Mutating a minibinder against a condensin subunit

Our target is the condensin complex subunit 1 N-terminal domain-containing protein from Aphanomyces astaci.

The target sequence, possibly one domain of the protein: MSSSAKVKSSGVRRSSRPDADRSDDQRKEKDPLALRQLSTPDDLDTYMEKLYEEDMESKLDGITQILNLSEYGANIEMLVQNEAVLNDEYKKNYDFTLHMMRIFWCYSNFLQLHPILSNYRIGAITLKIVDFEVKRHQLRIEEEKLLQESLVKASHEHPDVLAKLKSEAKKNKKRSKKQDQLLFVCLSVLFNLSEDIHTERKMVKKKIVHFLAKMLDRVTPDLVILTLGFLKKLR

The starting minibinder: DDLFFIYMTYNQLQFYLFNRRNDIDDDEARETAILFMARYFAEKGGTGLSAEELYDIFSEMDDDDLDEIAEDLKDKLAEFLARQ

Predicted complex (target, then binder):
């Protein structure tokens, strides 16, 4: 067992200045591989600047490019210090939040990075996201009950109303499954951070058991399995 | 660090496979996993193939093939951690 290996993950020297030697502004736009490889370490500062743009498409592009660079490990402090993370603006877009949390999930696997994540309150931010999504799920349950009641009433009289109501029920089911993506990532981050007993105690004080109990009604098997494992750990 | 690279690659691949096991469509998750694999194997795999060539190869794989790669990465990660 070697705890010292964690110190070696700080390969931050990869942030060397981008080489501006691009041969063409529209380098082979039809090259499928060029279209797939959008992230380069030399452009990290540019991706970070996109997080300050007002339009969400730019923010989402920026966080996506940063996610694609996470294998180098250099960008954690730059990201957690970014005002888009610190000021809760990430909540305006689900995909942005998901990509942000996937980055934190990657980092949370490394014990040597836990002090940085804790210092910038990533555990608290993650719990806020879980709380927000649990409340949205409760509202969706209420909407689904009303839709189901309407579907039963409409089934005998108006086939076009029935088809529309069934389409809305399918959309809500897909939305709930998509929500389970984010919840799974969030709980994975919290589970990893709970390796530290003081962090675990803070989570219990902030009622994580309540949120975990709410996950048991979800239909995504891997989320329920993670939840049961987390509850077992907390005993 | 090689441990960091393996872990990040495995994490992205597992996120995609989680989605697939639960019938969640996420093409972006797939593309990210493939990108990480292509970069990792180009740099550390000893195949002599570029990341671009590996990206095209991995892009053609089905989920069963990706599951096999995930198992290989899990084994490499376990070997790396055992040496620590």
């Amino acid at each position: 067992m070697s705890s010292s290996a964690k110190v070696k993950s700080s390969g931050v020297r990869r942030s060397s200045r981008p080489d501006a030697d691009r041969s063409d502004d529209q380098r082979k736009e039809k090259d499928p591989l060029a279209l797939r490889q959008l992230s380069t370490p030399d452009d990290l500062d540019t991706y970070m600047e996109k997080l300050y743009e007002e339009d969400m498409e730019s923010k989402l592009d920026g966080i996506t490019q940063i996610l694609n660079l996470s294998e180098y490990g250099a960008n954690i402090e730059m990201l957690v210090q970014n005002e888009a993370v610190l000021n809760d603006e990430y909540k305006k877009n689900y995909d942005f939040t998901l990509h942000m949390m996937r980055i934190f999930w990657c980092y949370s696997n490394f014990l040597q990075l836990h002090p940085i994540l804790s210092n910038y309150r990533i555990g608290a931010i993650t719990l806020k996201i879980v709380d927000f999504e649990v409340k949205r799920h409760q509202l969706r349950i209420e909407e689904e009950k009303l839709l189901q009641e309407s579907l039963v009433k409409a089934s005998h009289e108006h086939p076009d109303v029935l088809a529309k109501l069934k389409s809305e029920a399918k959309k809500n089911k897909k939305r709930s499954k998509k929500q389970d993506q984010l919840l799974f990532v969030c709980l994975s981050v919290l589970f990893n951070l709970s390796e530290d007993i003081h962090t675990e105690r803070k989570m219990v004080k902030k009622k994580i058991v309540h949120f975990l109990a709410k996950m048991l009604d979800r239909v995504t098997p891997d989320l329920v399995i993670l939840t049961l494992g987390f509850l077992k750990k907390l005993r | 660090d090689d441990l960091f690279f393996i872990y990040m690659t495995y994490n992205q691949l597992q996120f995609y496979l989680f989605n697939r096991r639960n019938d969640i469509d996420d093409d972006e998750a797939r593309e990210t996993a493939i990108l990480f694999m292509a970069r990792y194997f180009a740099e550390k795999g000893g195949t002599g193939l570029s990341a671009e060539e590996l990206y095209d190869i991995f892009s053609e794989m089905d989920d069963d093939d990706l599951d096999e790669i995930a198992e290989d990465l899990k084994d490499k990660l376990a070997e790396f951690l055992a040496r620590q």

Every structure and binding effect we discuss is inferred by computation, and none is measured.

Step 1. We begin with F to Y at position 18, in the binder's first helix, where F18 rests against the target's Q181, F184, T220 and D222. Against the parent sequence, here the starting design, the prediction is much weaker binding. Y18 keeps those neighbors and hydrogen bonds to the backbone of target D180, but the binder shifts, and its N22 and D26 lose hydrogen bonds to target K177 and Q181. Accommodating the hydroxyl may cost more than it gains.

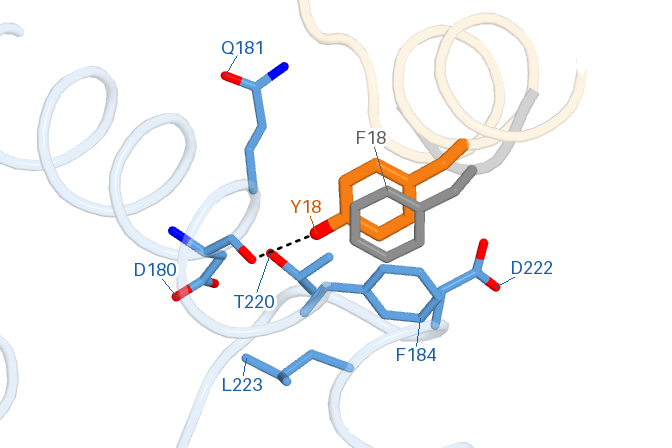
F to Y at position 18 near target D180, Q181, F184, T220 and D222, with the old side chain gray, the new one orange and target residues blue. Each close-up shows one of several predicted models, with close polar atoms joined by dashes; the text counts only contacts that most of the models share.

Step 2. Now we change F to V at position 4, F to A at 15 and F to L at 18, all in helix 1. On the target, F4 touches E71 through G73, Y107 and F110; F15 touches L98, R102, W105 and V185; and F18 lies against Q181 and F184. The model reports severely impaired binding and cannot place the binder reliably. Smaller side chains probably leave these surfaces poorly filled, though we cannot say which loss matters most.

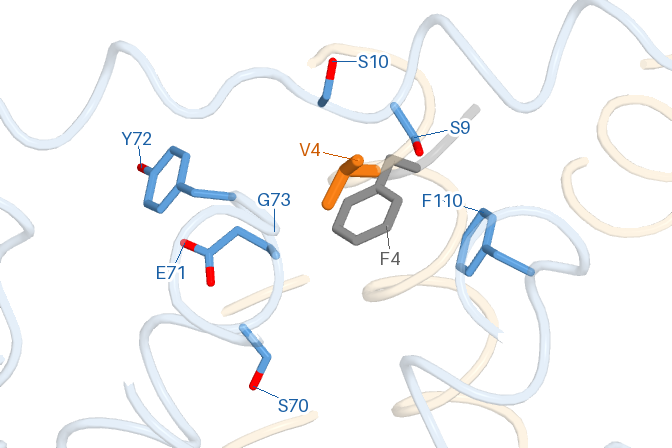
F to V at position 4, overlaid on the earlier pose, near target E71, Y72, G73 and F110.

Step 3. Next comes M to F at position 8, where the methionine of helix 1 meets target S70, E71, C106 and Y107. This mutation presumably makes the binder superior to the parent sequence. F8 gives up target E71 but keeps the others and reaches F110, while binder F4 and L35 lose contact with Y72 and N68. A broad, rigid ring likely suits this partly aromatic patch better than a flexible chain. We carry F8 forward.

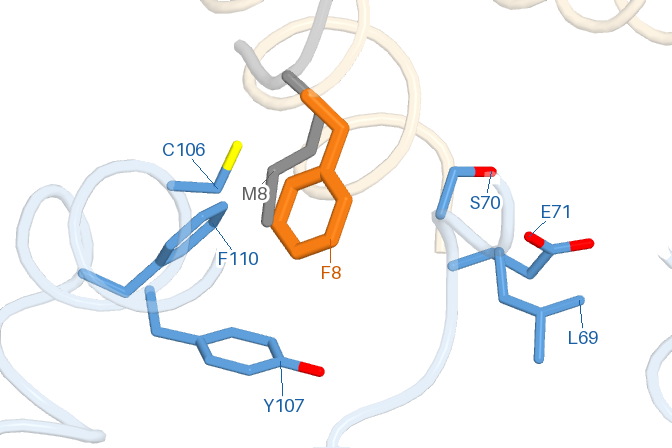
M to F at position 8, among target S70, E71, C106, Y107 and F110.

Step 4. We try N to F at position 11, F to D at 18 and D to W at 25. Binder N11 sits against target W105 and C106, F18 covers the F184 patch, and D25, in a loop, grazes target K178. The predicted direction for binding is sharply downward, with no trustworthy pose. An aspartate near target D222 could be repelled, and the new rings could crowd the interface, but these effects cannot be separated.

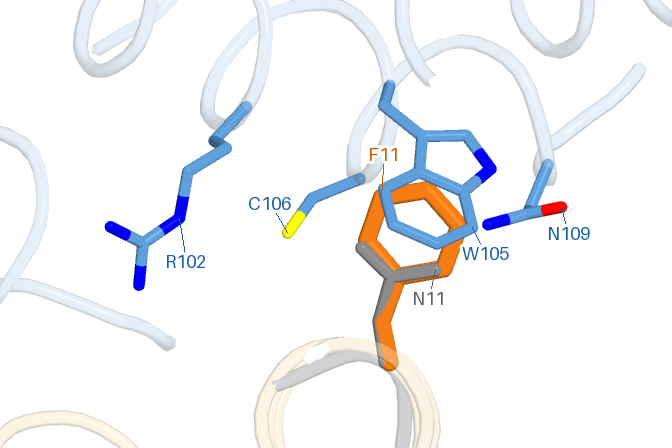
N to F at position 11, overlaid on the earlier pose, near target R102, W105, C106 and N109.

Step 5. Here we have F to Q at position 5, N to V at 22 and I to R at 24. Binder F5 touches target E71. N22, at the end of helix 1, hydrogen bonds with target K177 and D222, and the loop residue I24 leans on K177 and Q181. Computed binding after these mutations is greatly reduced, and the placement is uncertain. Valine cannot form side-chain hydrogen bonds, and arginine brings positive charge toward a lysine; either might contribute.

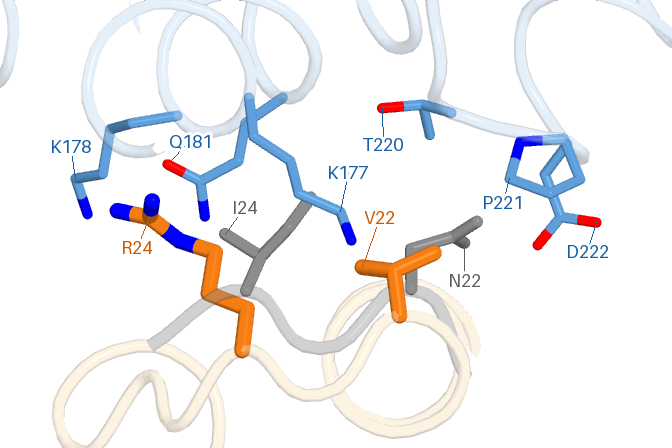
N to V at position 22 and I to R at 24, overlaid on the earlier pose, near target K177, K178, Q181 and D222.

Step 6. Consider K to E at position 76, in helix 4, where the lysine has no lasting contact with the target. The variant shows essentially unchanged binding in the model. E76 also stays clear, although the binder shifts and its N22 stops packing against target D222. The charge is probably too remote to matter. The parent sequence stays.

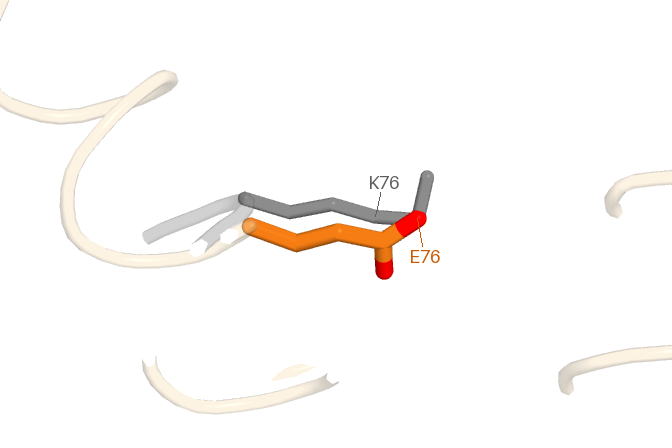
K to E at position 76, with no target residue near enough to draw.

Step 7. We turn to helix 2 and R to L at position 39. The arginine forms a salt bridge with target E71 and a hydrogen bond to the backbone of target N68. Compared with the parent sequence, predicted binding is weaker. L39 only brushes target I63, T64 and L67. The binder moves, its F4 and F5 find new partners, and F8 loses target Y107 and F110. The arginine's polar links likely help hold the helices in register.

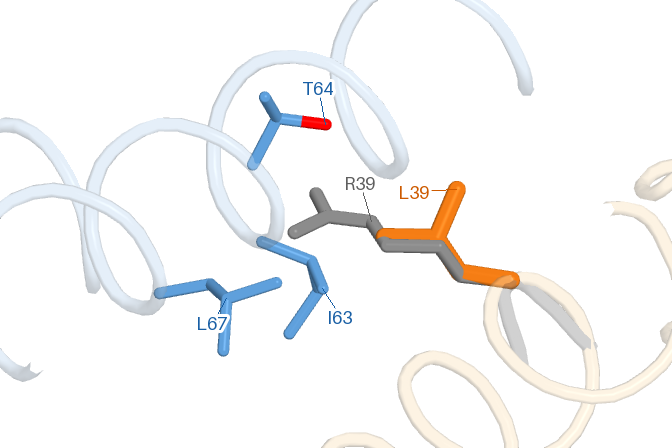
R to L at position 39, with the old binder overlaid on the new pose, near target I63, T64 and L67.

Step 8. Take N to W at position 22, T to L at 32 and F to L at 36. Binder N22 bonds with target K177 and D222; in helix 2, T32 grazes target N68 and R102, and F36 rests on N68. The model returns heavily impaired binding and no dependable pose. Tryptophan may be too bulky for the asparagine's polar niche, though both leucines remain suspects.

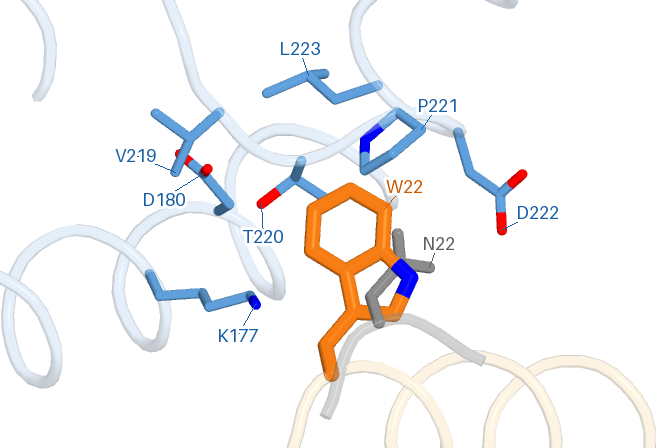
N to W at position 22, overlaid on the earlier pose, near target K177, T220, P221 and D222.

Step 9. Now it is Q to R at position 12, I to V at 24 and E to A at 52. Binder Q12, in helix 1, hydrogen bonds to target R102, I24 lies against K177 and Q181, and E52, in helix 3, skims target V12. These mutations presumably leave the binder far inferior to the parent sequence, and no reliable complex emerges. Facing R102 with another arginine is a plausible problem, but it is not tested alone.

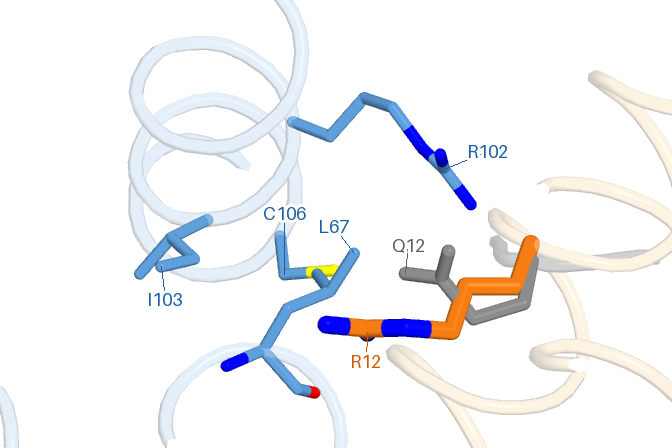
Q to R at position 12, overlaid on the earlier pose, near target L67, R102, I103 and C106.

Step 10. We combine F to L at position 4, N to M at 11 and I to W at 24. In the parent sequence, F4 touches target F110 and L113, N11 touches W105 and C106, and I24 touches K177 and Q181. In summary, predicted binding heads steeply downward, and the binder finds no convincing position. All the new residues are hydrophobic, which suggests that greasiness cannot substitute for shape.

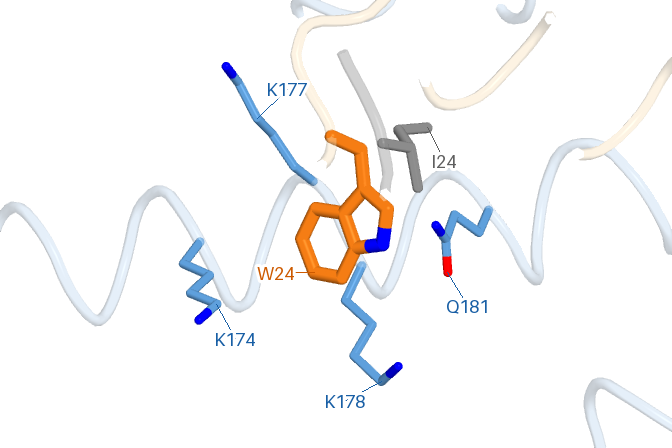
I to W at position 24, near target K174, K177, K178 and Q181.

Step 11. Next are N to L at position 22, I to A at 24 and E to V at 52. Binder N22 bonds with target K177 and D222, I24 packs beside K177 and Q181, and E52 hardly reaches target V12. Binding afterward is, by prediction, much reduced. L22 retains only target T220, A24 scarcely reaches Q181, and V52 has no steady partner. Binder D26 also loses its hydrogen bond to Q181. The likely cause is a general loosening around the end of helix 1.

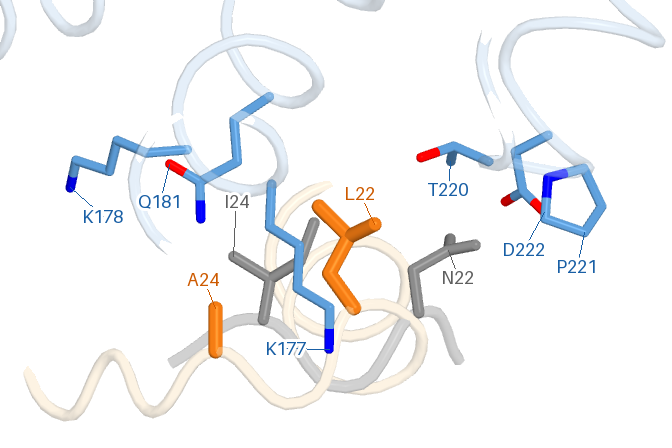
N to L at position 22 and I to A at 24, near target K177, Q181, T220 and D222.

Step 12. We change I to E at position 57, a helix 3 residue with no persistent target contact. This variant shows about the same modelled binding. E57 finds no steady partner either, and binder N22 loses its packing against target D222. The position seems to lie outside the interface, and we keep the parent sequence.

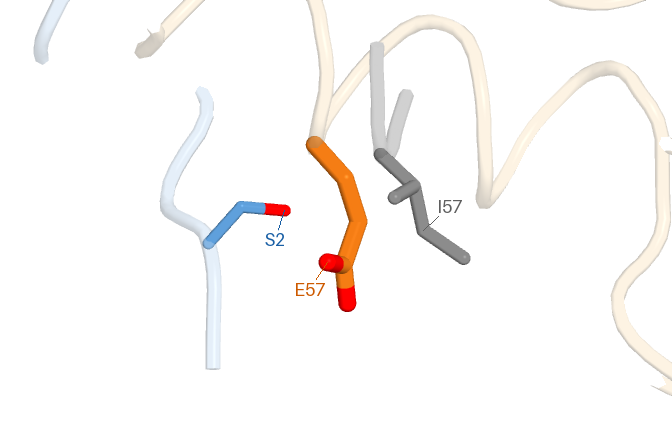
I to E at position 57, with target S2 nearby.

Step 13. Here come F to V at position 18, N to S at 22 and E to D at 28. Binder F18 and N22 both touch target T220 and D222, while E28, in helix 2, hydrogen bonds to target H99 and forms a salt bridge with R102. Against the parent sequence, predicted binding is far weaker, with no credible pose. Each replacement is shorter, so some may fall short of their partners.

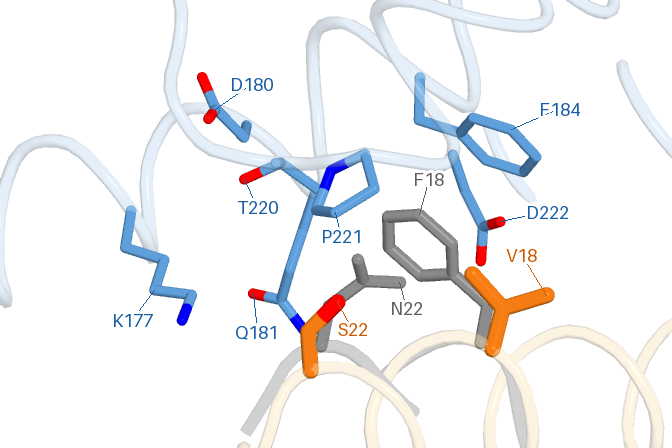
F to V at position 18 and N to S at 22, overlaid on the earlier pose, near target K177, Q181, F184 and D222.

Step 14. We try Q to N at position 12, L to Q at 35 and K to E at 76. Binder Q12 bonds to target R102, L35 in helix 2 just brushes target N68, and K76 is away from the interface. The model reports improved binding. N12 keeps the R102 bond, and Q35 touches target L38 and hydrogen bonds to N68. As the pose adjusts, binder T32 also gains a bond to N68. An amide plausibly suits this polar spot better than leucine, but N12 may share the credit; E76 alone made little difference in step 6. All three join the parent sequence.

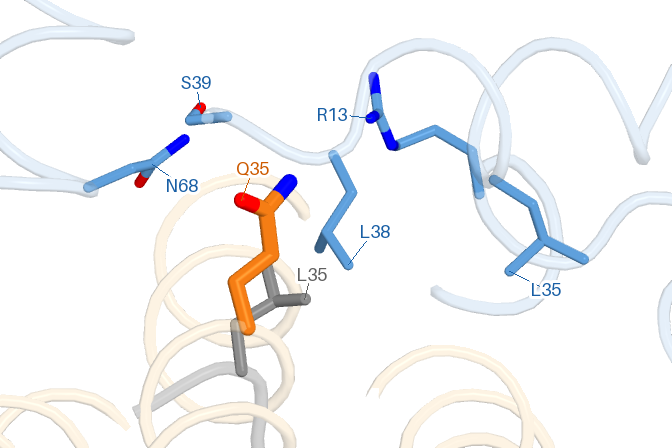
L to Q at position 35, near target L38, S39 and N68.

Step 15. Now we make F to M at position 5, F to N at 8 and T to E at 32. Binder F5 touches target E71, F8 spans S70, E71, C106, Y107 and F110, and T32 touches L67 and bonds to N68. The result is presumably a binder far inferior to the parent sequence. The pose moves, M5 hardly meets E71, and N8 keeps only C106, while E32 trades its old partners for a salt bridge with target R102. Lost aromatic packing probably outweighs that bridge, consistent with step 3.

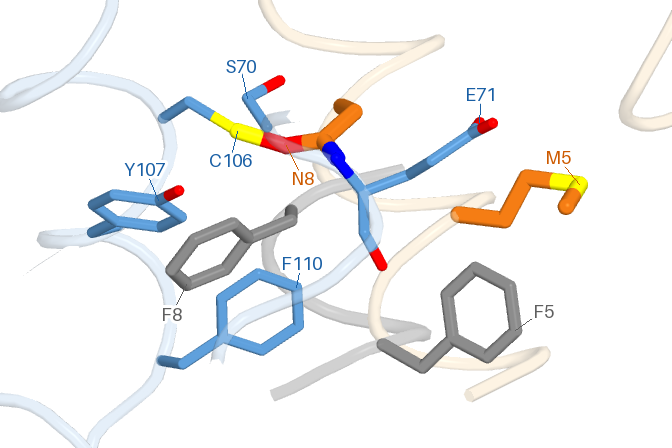
F to N at position 8 and F to M at 5, near target S70, E71, C106, Y107 and F110.

Step 16. Consider R to Y at position 21, D to T at 26 and R to Q at 30. Binder R21, in helix 1, forms a salt bridge with target D222; the loop residue D26 hydrogen bonds to target Q181; and R30, in helix 2, has no regular partner. The computed direction for binding is downward. None of the replacements holds a contact, and the binder shifts so that its N19 stops packing against Q181. The missing polar links are the likely explanation.

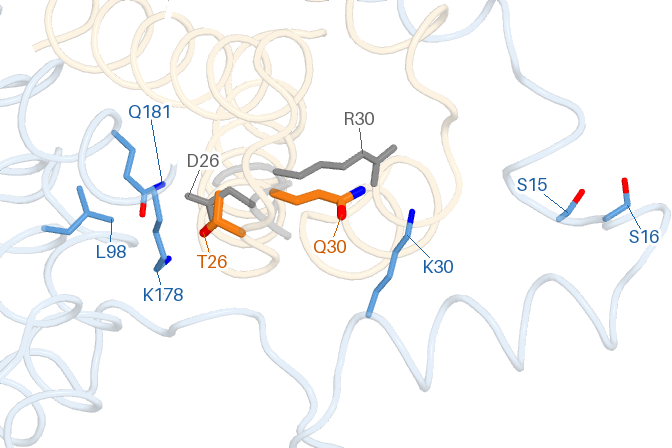
D to T at position 26 and R to Q at 30, near target L98, K178 and Q181.

Step 17. We change L to Y at position 3, F to S at 18 and R to E at 30. Binder L3, early in helix 1, touches target F110, F18 covers the F184 patch, and R30 makes no stable contact. Predicted binding after these mutations is drastically reduced, and the pose is unresolved. Serine probably leaves that patch uncovered, although the other mutations may contribute.

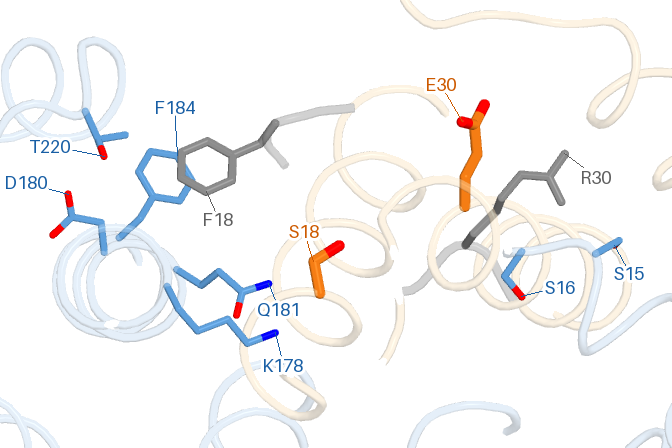
F to S at position 18 and R to E at 30, overlaid on the earlier pose, near target K178, Q181, F184 and T220.

Step 18. We make F to Y at position 41, K to Y at 44 and E to D at 60. Binder F41 and K44, in helix 2, have no steady target partners, and E60, in helix 3, grazes target V7. The variant shows better predicted binding. None of the new residues holds a target contact, but the pose shifts, binder N11 gains a hydrogen bond to target N109, and binder Y55 meets target Q37. The effect may be indirect; the contacts do not tell us which mutation causes it. We keep all three.

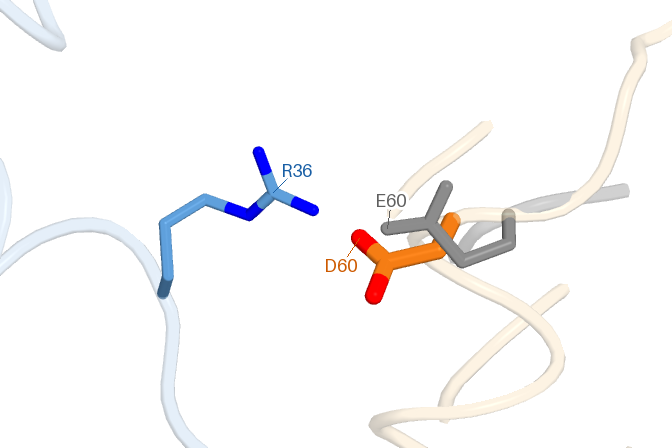
E to D at position 60, with the old binder overlaid on the new pose, near target R36.

This brings us to the best design overall, which carries F8, N12, Q35, Y41, Y44, D60 and E76. It is predicted to bind far better than the starting design, with a confidently modelled interface.

The final sequence: DDLFFIYFTYNNLQFYLFNRRNDIDDDEARETAIQFMARYYAEYGGTGLSAEELYDIFSDMDDDDLDEIAEDLKDELAEFLARQ

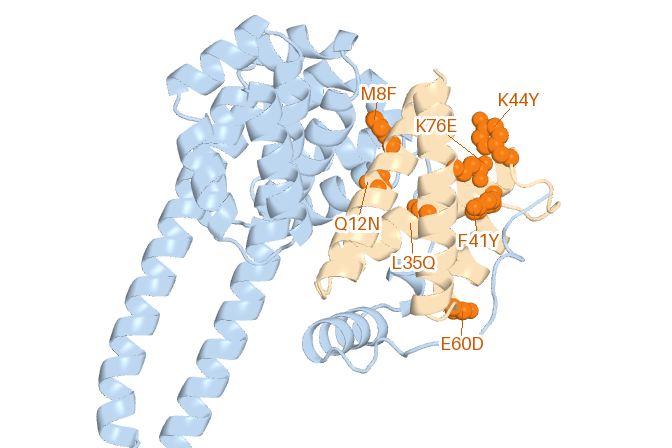
The final complex, with the target pale blue, the binder pale orange and side chains that differ from the start as orange spheres.

So what does this target want? The predictions favor an aromatic face along the binder's first helix: F4, Y7 and F8 around target F110, F15 against W105 and its neighbors, and F18 against Q181 and F184. The clearest single-mutation evidence supports phenylalanine over methionine at position 8 and over tyrosine at 18.

Around that face, the models favor well-matched polar residues. Binder N11 and N12 bond to target N109 and R102, N19 and D26 to Q181, and R21 and N22 to D222, with I24 packed against K177. On helix 2, binder T32, Q35 and R39 engage target N68, and the last two also reach S39. Of these positions, only 39 is tested alone, and there arginine is favored over leucine.

The predictions argue against shrinking the interface rings, replacing bonded polar residues with hydrophobic ones, or putting like charges face to face. Every variant that alters F18, N22 or I24 fares far worse in the model, though mostly alongside other mutations. Positions 57 and 76 appear to tolerate a glutamate, while step 18 suggests that residues without steady contacts can still influence how the binder sits.